Nanobody edits against an isochorismatase-like protein

The target was an isochorismatase-like domain-containing protein from Bacillales.

Target sequence: MIRKTALLIIDAQVGIIEGQLGPVFQPSTLVQTLKKVREDAYSKGIPVLYVQDADVGEVGSDDFAIHPEIAPLPSETVIQKLATDSFHGTDLHEKLQALGINHLVITGCKTEYCIDSACRKATTLGYDVTLVKDGHSTSDNQVLSAEQIIAHHNTCLHGLGNIEPFILVRESTEDIFAPTHDSYR

Starting nanobody, numbered sequentially: QVQLVESGGGSVQAGGSLRLSCAASGSTSSLLIMAWFRQAPGKGREGVAVILADGTKYDAVKGRFTISQDNAKNTLYLQMNSLKPEDTAMYYCAAGSRKSAHGYGVGGRSIDYWGQGTQVTVSS

The two are predicted to dock like this:
């Protein structure tokens, strides 16, 4: 099977990353990682798709905008969603199928919400997933620090799958657009 | 059903203080989120402060605004100190029974109930 990869950047919006009501853990570090991963994707001809949560500020507001340092190119797909699940009520799956994608590299916010949901749903839809270990973040909650949530999800999601499709968690510094899933089958 | 009624708005000189109140009535035991939003002229509505049912709170104007709650009176408060002209806006009490898609109520989709708003005007 020929593996075709896309990079998915989920909810990397100003109102989430640097939001006054609860910025993510290490917001500047996250943005620099996303910028590096995106530039690596460009150098390898990997399509980049964005998901934008329409409930992060009003559409057109500063909070709603994708972070300026990683703003999409005019030709790049940006999908607006209302649900936690990036596939629910959107044409994301259809757009990925039209590109022949069968491997997703997933980044963005928030670790235990839209990232968790996208990783799990993608394996249900038949995608192998690479979650970028240092390419997602979240905020503290009443029970756990953001750092604990991130580490927990990296451990929990690594190897998790739906029979054949599964998730590998890999560092941004690896060759993440070259999937290694077949080495584990 | 839940009804929210704000009070405490008004005009104040820069550097002054106001305390906004929001009286909640009806089926309030199902609420997971209470919040203050504001909307300045020509701007979108933005979250100012959030308090969750477990007592977790987030404030957009750190050090100047404080959200608090009196459960015995079903009343939400916003203490606003060191007011500046850019704080001029219509302030809305908001409440919801579910989380937003991204966990905390930055937008309005997790909000099921809105008050009518109370105007805060800060003159220089």
């Amino acid at each position: 099977m020929i593996r075709k990869t896309a990079l998915l950047i989920i909810d990397a919006q100003v109102g989430i990353i640097e939001g006054q009501l609860g910025p993510v853990f290490q917001p500047s570090t996250l943005v620099q990682t996303l910028k590096k991963v995106r530039e690596d994707a460009y150098s390898k001809g990997i399509p980049v798709l964005y998901v934008q949560d329409a409930d992060v500020g009003e559409v057109g507001s500063d909070d709603f905008a994708i972070h300026p340092e990683i703003a999409p190119l005019p030709s790049e797909t940006v999908i607006q969603k209302l649900a936690t699940d990036s596939f629910h009520g959107t044409d994301l799956h259809e757009k990925l199928q039209a590109l022949g994608i069968n491997h997703l590299v997933i980044t963005g916010c928030k670790t235990e919400y839209c990232i968790d949901s996208a990783c799990r749903k993608a394996t249900t839809l038949g995608y192998d997933v690479t979650l970028v270990k240092d390419g997602h973040s979240t905020s503290d909650n009443q029970v756990l620090s953001a750092e604990q949530i991130i580490a927990h999800h990296n451990t929990c999601l690594h190897g998790l799958g739906n029979i054949e499709p599964f998730i590998l968690v890999r560092e941004s510094t690896e060759d993440i657009f070259a999937p290694t899933h077949d080495s584990y089958r | 059903q839940v009804q929210l009624v704000e009070s405490g708005g008004g005009s104040v000189q820069a550097g002054g203080s106001l305390r906004l109140s929001c009286a909640a009535s009806g089926s309030t035991s199902s609420l997971l989120i209470m919040a203050w939003f504001r909307q300045a002229p020509g701007k979108g509505r933005e979250g100012v402060a959030v308090i969750l049912a477990d007592g977790t709170k987030y404030d957009a104007v750190k050090g100047r605004f404080t959200i608090s709650q009196d459960n015995a009176k079903n009343t939400l408060y916003l203490q606003m100190n060191s007011l500046k002209p850019e704080d001029t806006a219509m302030y809305y009490c908001a409440a919801g029974s579910r989380k937003s898609a991204h966990g905390y109520g930055v937008g309005g989709r997790s909000i099921d109930y809105w008050g009518q708003g109370t105007q805060v005007t800060v003159s220089s």

All structures, and the effect of every edit, were predicted by computer rather than measured.

The first variant combined G108P and R109I in the nanobody's CDR3. Both original residues hydrogen-bonded through their backbones to target Asp55, and Arg109 also lay against target Asp55 and Leu82. The pair was expected to enhance affinity and became the current lead. Pro108 rested on target Gly57 and Glu58, while Ile109 kept arginine's contacts and added target Ala54. Nanobody Ser110 gained a backbone bond to target Asp55. Proline may have stiffened the loop, and isoleucine plausibly suited its nonpolar neighbors.

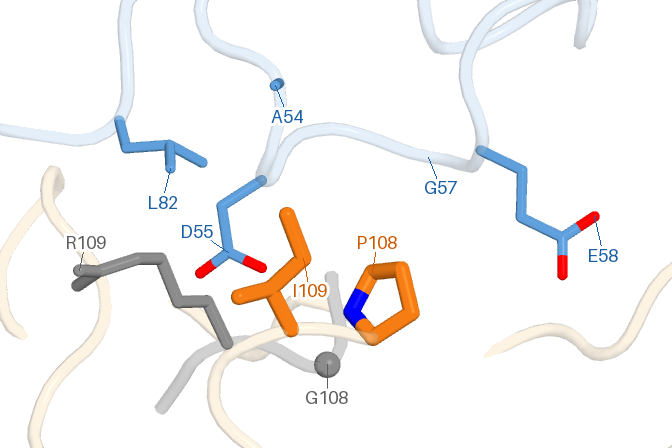
G108P and R109I near target Asp55, Glu58 and Leu82, with old side chains gray, new ones orange and target residues blue. Each close-up shows one of several predicted models, with close polar atoms joined by dashes; some don't hold up in repeat predictions, and the text doesn't count them.

Next came Y58D in CDR2, with G103Y and G107L in CDR3. Tyr58 had brushed target Leu21 and Asp140 through Gln142, Gly103 target Tyr113, and Gly107 target Asp55. These edits were expected to hurt badly, and no reliable binding arrangement emerged. The added charge, or bulk replacing either glycine, could have been responsible.

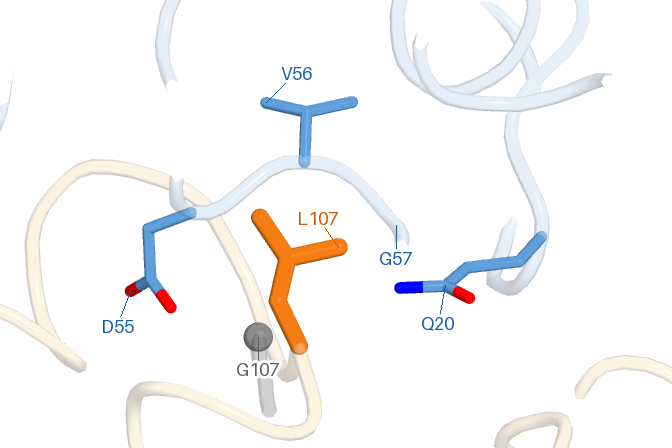
G107L overlaid on the earlier pose, near target Asp55, Val56 and Gly57.

G107L was then paired with D59N in CDR2, where Asp59 had grazed target Leu21. Again a large loss of affinity was predicted, with no dependable pose. The shared leucine suggested that position 107 tolerated bulk poorly, although it was never tested alone.

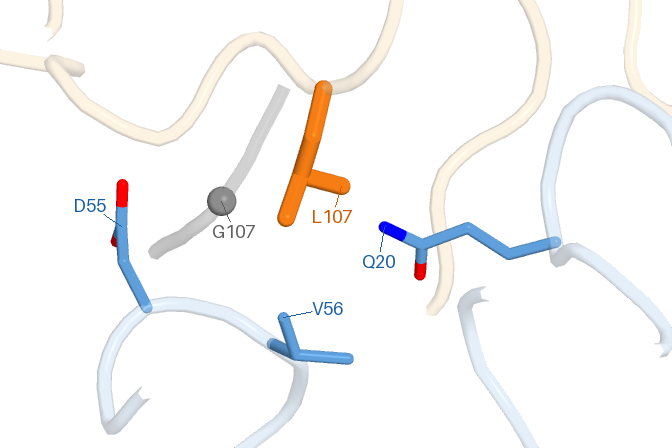
G107L overlaid on the earlier pose, beside target Gln20, Asp55 and Val56.

S100I, G107R and S110D changed CDR3 around target Asp55, which Ser100 and Gly107 touched lightly and Ser110 bonded through its backbone. The combination was expected to reduce affinity sharply. The nanobody could not be placed with confidence, perhaps because Arg107 crowded the loop or Asp110 repelled the target's aspartate.

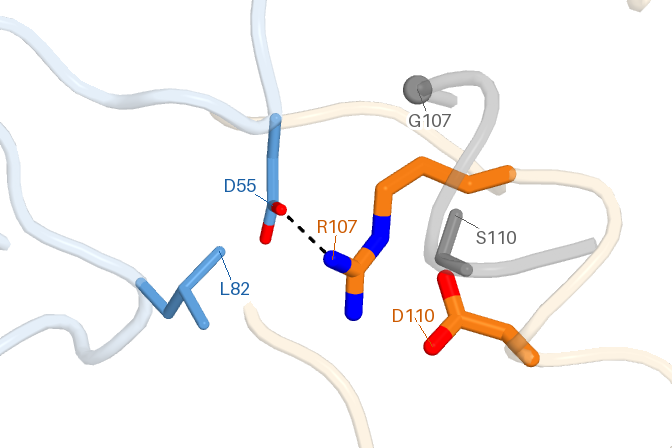
G107R and S110D with target Asp55 and Leu82.

Another variant joined D54N in CDR2 to A101I and Y104F in CDR3. Asp54 had hydrogen-bonded to target Gln142, and Ala101 had sat against target Ala83 with a backbone bond to target Thr84. Tyr104 had skimmed target Tyr113 and Gln142. This set was expected to hurt considerably and gave no trustworthy complex. Branched isoleucine may have been too large for alanine's place.

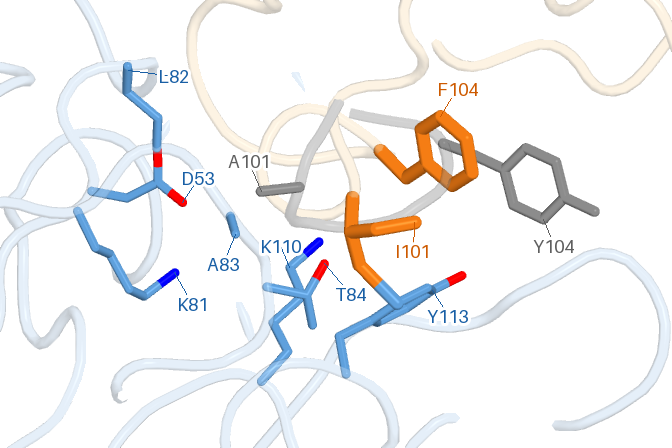
A101I and Y104F near target Ala83, Thr84 and Tyr113.

G103F and P108R replaced the glycine near target Tyr113 and the proline resting on target Gly57 and Glu58. Predicted affinity fell steeply, and the pose became uncertain. Any attraction between arginine and the target's glutamate apparently failed to offset losing the proline or the glycine.

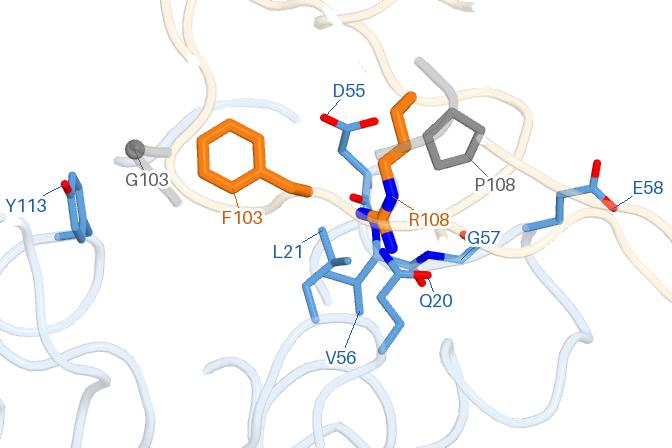
G103F and P108R overlaid on the earlier pose, with target Gly57, Glu58 and Tyr113.

Y58G removed the ring that brushed target Leu21, while G103A added just a methyl group near target Tyr113. Together they were expected to hurt, leaving no convincing pose. Such faint original contacts explained little, so loop shape may have mattered.

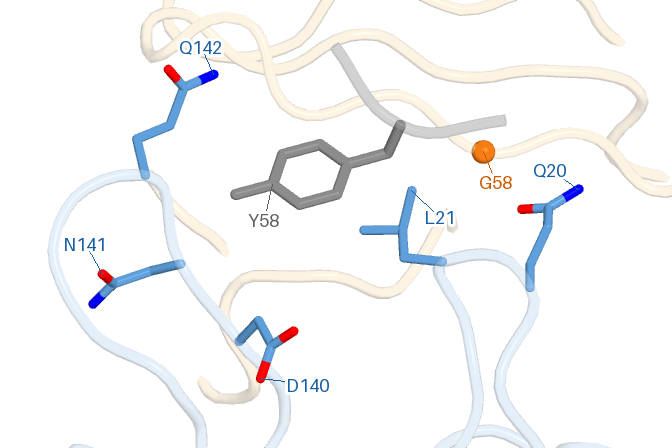
Y58G near target Leu21, Asp140 and Gln142.

G103W and I109Y introduced aromatic rings at the same glycine and at the isoleucine lying on target Ala54, Asp55 and Leu82. This variant was expected to reduce affinity. Tyr109 preserved isoleucine's contacts and nanobody Gly107 gained a backbone bond to target Asp55, but Trp103 found no stable partner. Nanobody His102 lost target Ile16, suggesting that the neighboring tryptophan had disturbed it.

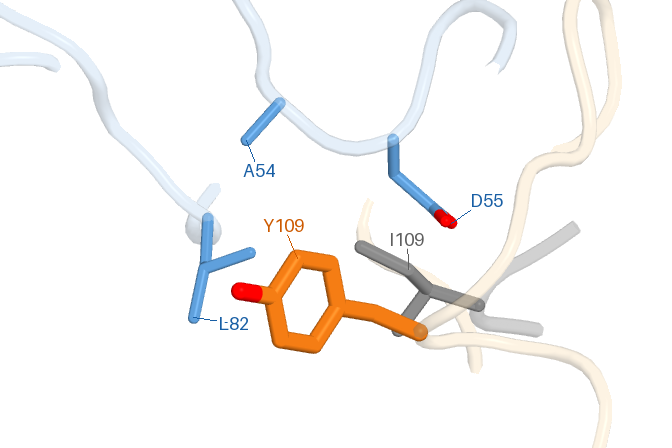
I109Y against target Ala54, Asp55 and Leu82.

H102V, G103M and Y104F altered consecutive CDR3 residues. His102 had nestled against target Ile16, Asp53 and Val56 and hydrogen-bonded to that aspartate, whereas Gly103 and Tyr104 had only grazed the target. The edits were expected to hurt severely, and no credible pose remained. Valine could not supply histidine's side-chain bond, though the other edits may have contributed.

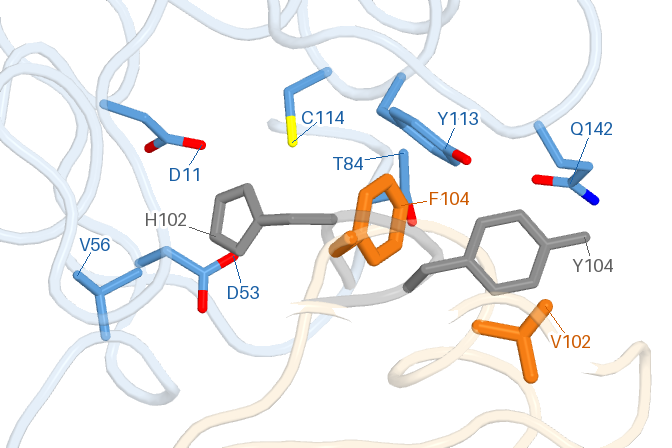
H102V and Y104F overlaid on the earlier pose, near target Asp11, Asp53 and Tyr113.

The next variant carried I33Q in CDR1, A53S in CDR2 and A101S in CDR3. Of the old residues, only Ala101 had consistently touched the target, at Ala83 and Thr84. The set was expected to help and became the current lead. Ser101 kept those contacts and added a hydrogen bond to target Asp53 and a backbone bond to target Asp55, while Gln33 and Ser53 made no lasting contact. A small hydroxyl plausibly suited this acidic spot, but its contribution was not isolated.

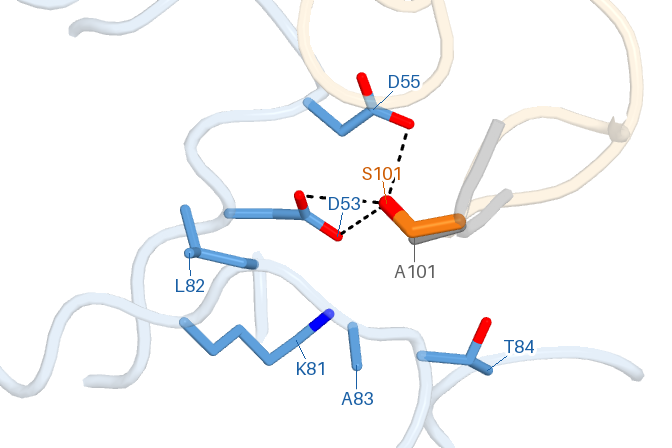
A101S among target Asp53, Asp55, Ala83 and Thr84.

G96S and G105A replaced CDR3 glycines that had no persistent target contact. They were expected to enhance affinity, and both were carried into the current lead. Ser96 stayed clear of the target, and Ala105 merely grazed target Leu21. Elsewhere in the nanobody, His102 gained a hydrogen bond to target Asp11 and Val50 met target Leu21, although Ser101 lost its bond to target Asp55. The benefit was probably indirect, perhaps from a less flexible loop.

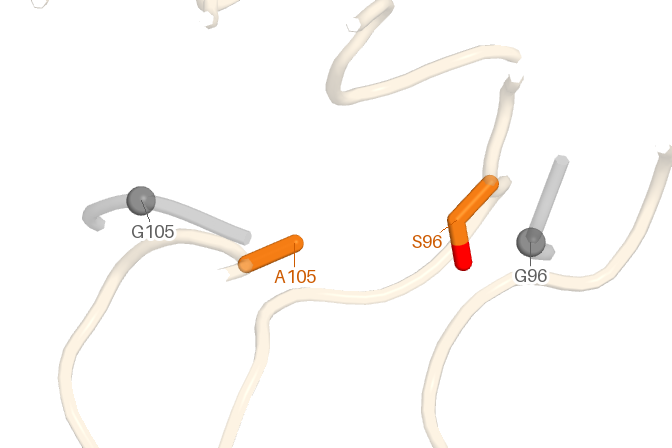
G96S and G105A, with no target residue close enough to be drawn.

D54Q and G107S followed. Nanobody Asp54 now only skimmed target Gln142, and Gly107 bonded backbone to backbone with target Asp55. The pair was expected to hurt. Gln54 made no steady contact, Ser107 only brushed target Asp55 through Glu58, and nanobody Val106 lost its backbone bond to target Gly57. This pairing of backbones may have required a shape that glycine adopts most easily.

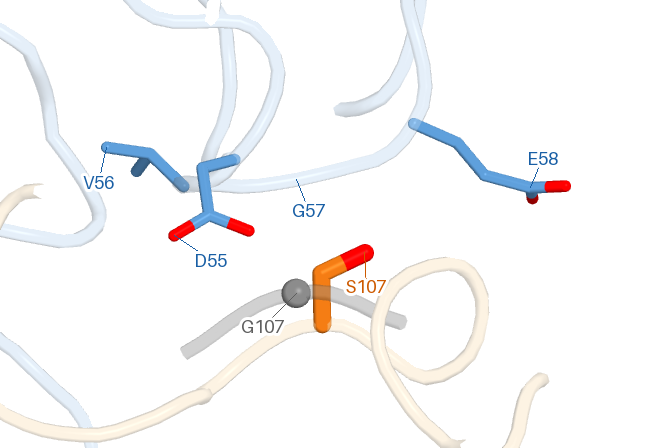
G107S alongside target Asp55 through Glu58.

Y104T and V106P changed a tyrosine now resting on target Leu21 and a valine that lay on target Val56 and bonded to target Gly57. Affinity was expected to stay about the same, so the current lead stood. Thr104 hydrogen-bonded to target Lys110, but Pro106, lacking a backbone NH, only grazed target Asp55. Nanobody His102 also lost its bond to target Asp11. Gains and losses seemed to cancel.

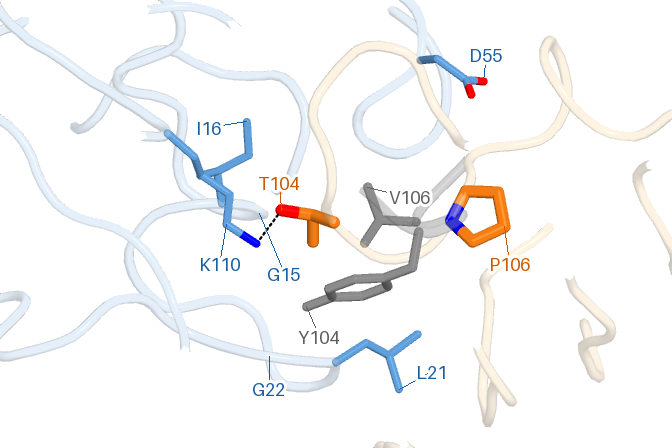
Y104T and V106P near target Leu21, Asp55 and Lys110, with the old nanobody overlaid on the new pose.

Y58R was combined with the reversion S101A. Tyr58 had covered target Leu21 and bonded to the backbone of target Asp140, while Ser101 bonded to target Asp53 and Thr84. Little change was predicted, and neither edit was kept. Arg58 lay on target Leu21 and bonded to its backbone, and Ala101 retained target Thr84 but lost Asp53. Either the serine's hydroxyl was dispensable or arginine compensated for it.

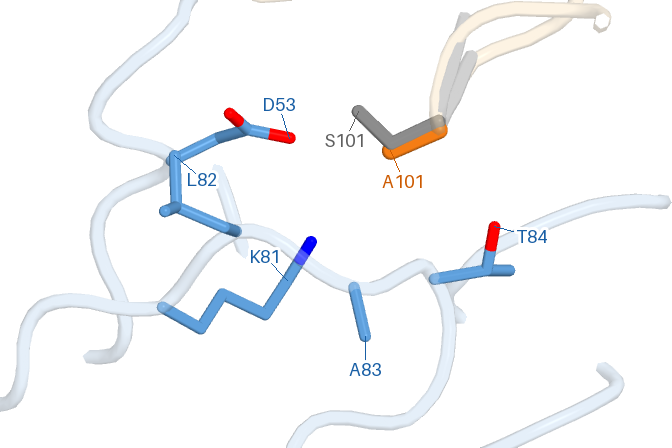
S101A near target Asp53, Ala83 and Thr84.

Y58N replaced the same tyrosine, while A105Y enlarged the alanine grazing target Leu21. This variant was expected to reduce affinity greatly. Yet Asn58 touched and bonded to target Leu21, and Tyr105 met target Gly15, Ile16, Leu21 and Val56, bonding to target Gly57 and Asp63. Nanobody Val50 and Tyr104 lost target Leu21, and Val106 lost its packing on target Val56. The new ring may have displaced better-fitting contacts.

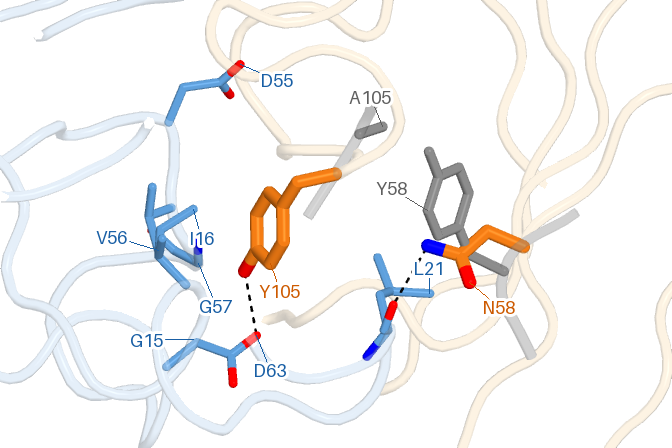
Y58N and A105Y with target Ile16, Leu21, Val56 and Asp63.

T56L in CDR2 was paired with G103W. Thr56 had hydrogen-bonded to target Gln142, and Gly103 still brushed target Tyr113. The edits were expected to hurt greatly and yielded no reliable pose. Leucine lacked threonine's hydroxyl, and tryptophan may again have distorted CDR3.

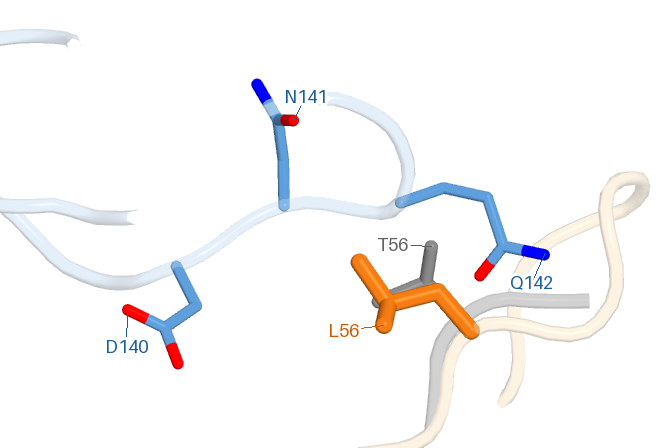
T56L overlaid on the earlier pose, near target Asp140, Asn141 and Gln142.

The best design overall carried I33Q, A53S, G96S, A101S, G105A, G108P and R109I. It was expected to bind far better than the starting nanobody, although its modelled interface was only moderately confident.

Final sequence: QVQLVESGGGSVQAGGSLRLSCAASGSTSSLLQMAWFRQAPGKGREGVAVILSDGTKYDAVKGRFTISQDNAKNTLYLQMNSLKPEDTAMYYCAASSRKSSHGYAVGPISIDYWGQGTQVTVSS

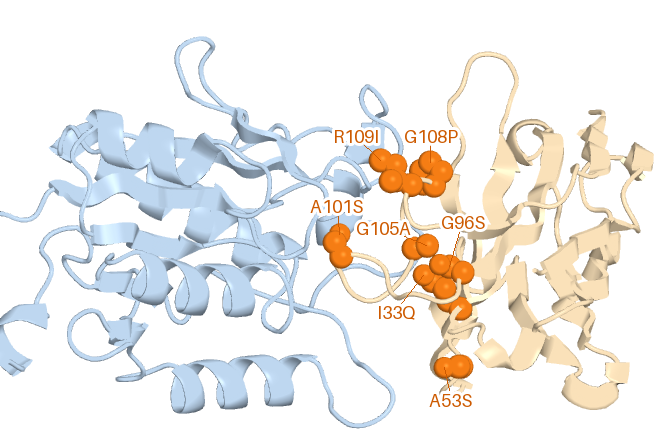
The final complex, with the target pale blue, the nanobody pale orange and changed side chains as orange spheres.

The predictions favored a binder whose CDR3 carried most of the interface. Its His102 bonded to target Asp11 and Asp53 and lay against target Ile16, Lys110 and Cys114, beside a small residue, serine or alanine, at binder position 101. Binder Val106, Gly107, Ile109 and Ser110 offered backbone bonds to target Asp55 and Gly57, with Pro108 against target Glu58 and nonpolar Ile109 against target Leu82. Binder Val50, Tyr58 and Tyr104 gave target Leu21 nonpolar cover, though variants with Arg58 or Thr104 fared similarly, and Thr56 supplied a hydrogen-bonding partner for target Gln142.

The predictions disfavored every variant that replaced binder Gly103 or Gly107, as well as those with bulk at positions 101 or 105, Asp, Gly or Asn at 58, or an amide at 54. Because these edits always had companions, each warning remained an inference. Overall, this target appeared to favor a closely fitting loop backbone over large added side chains.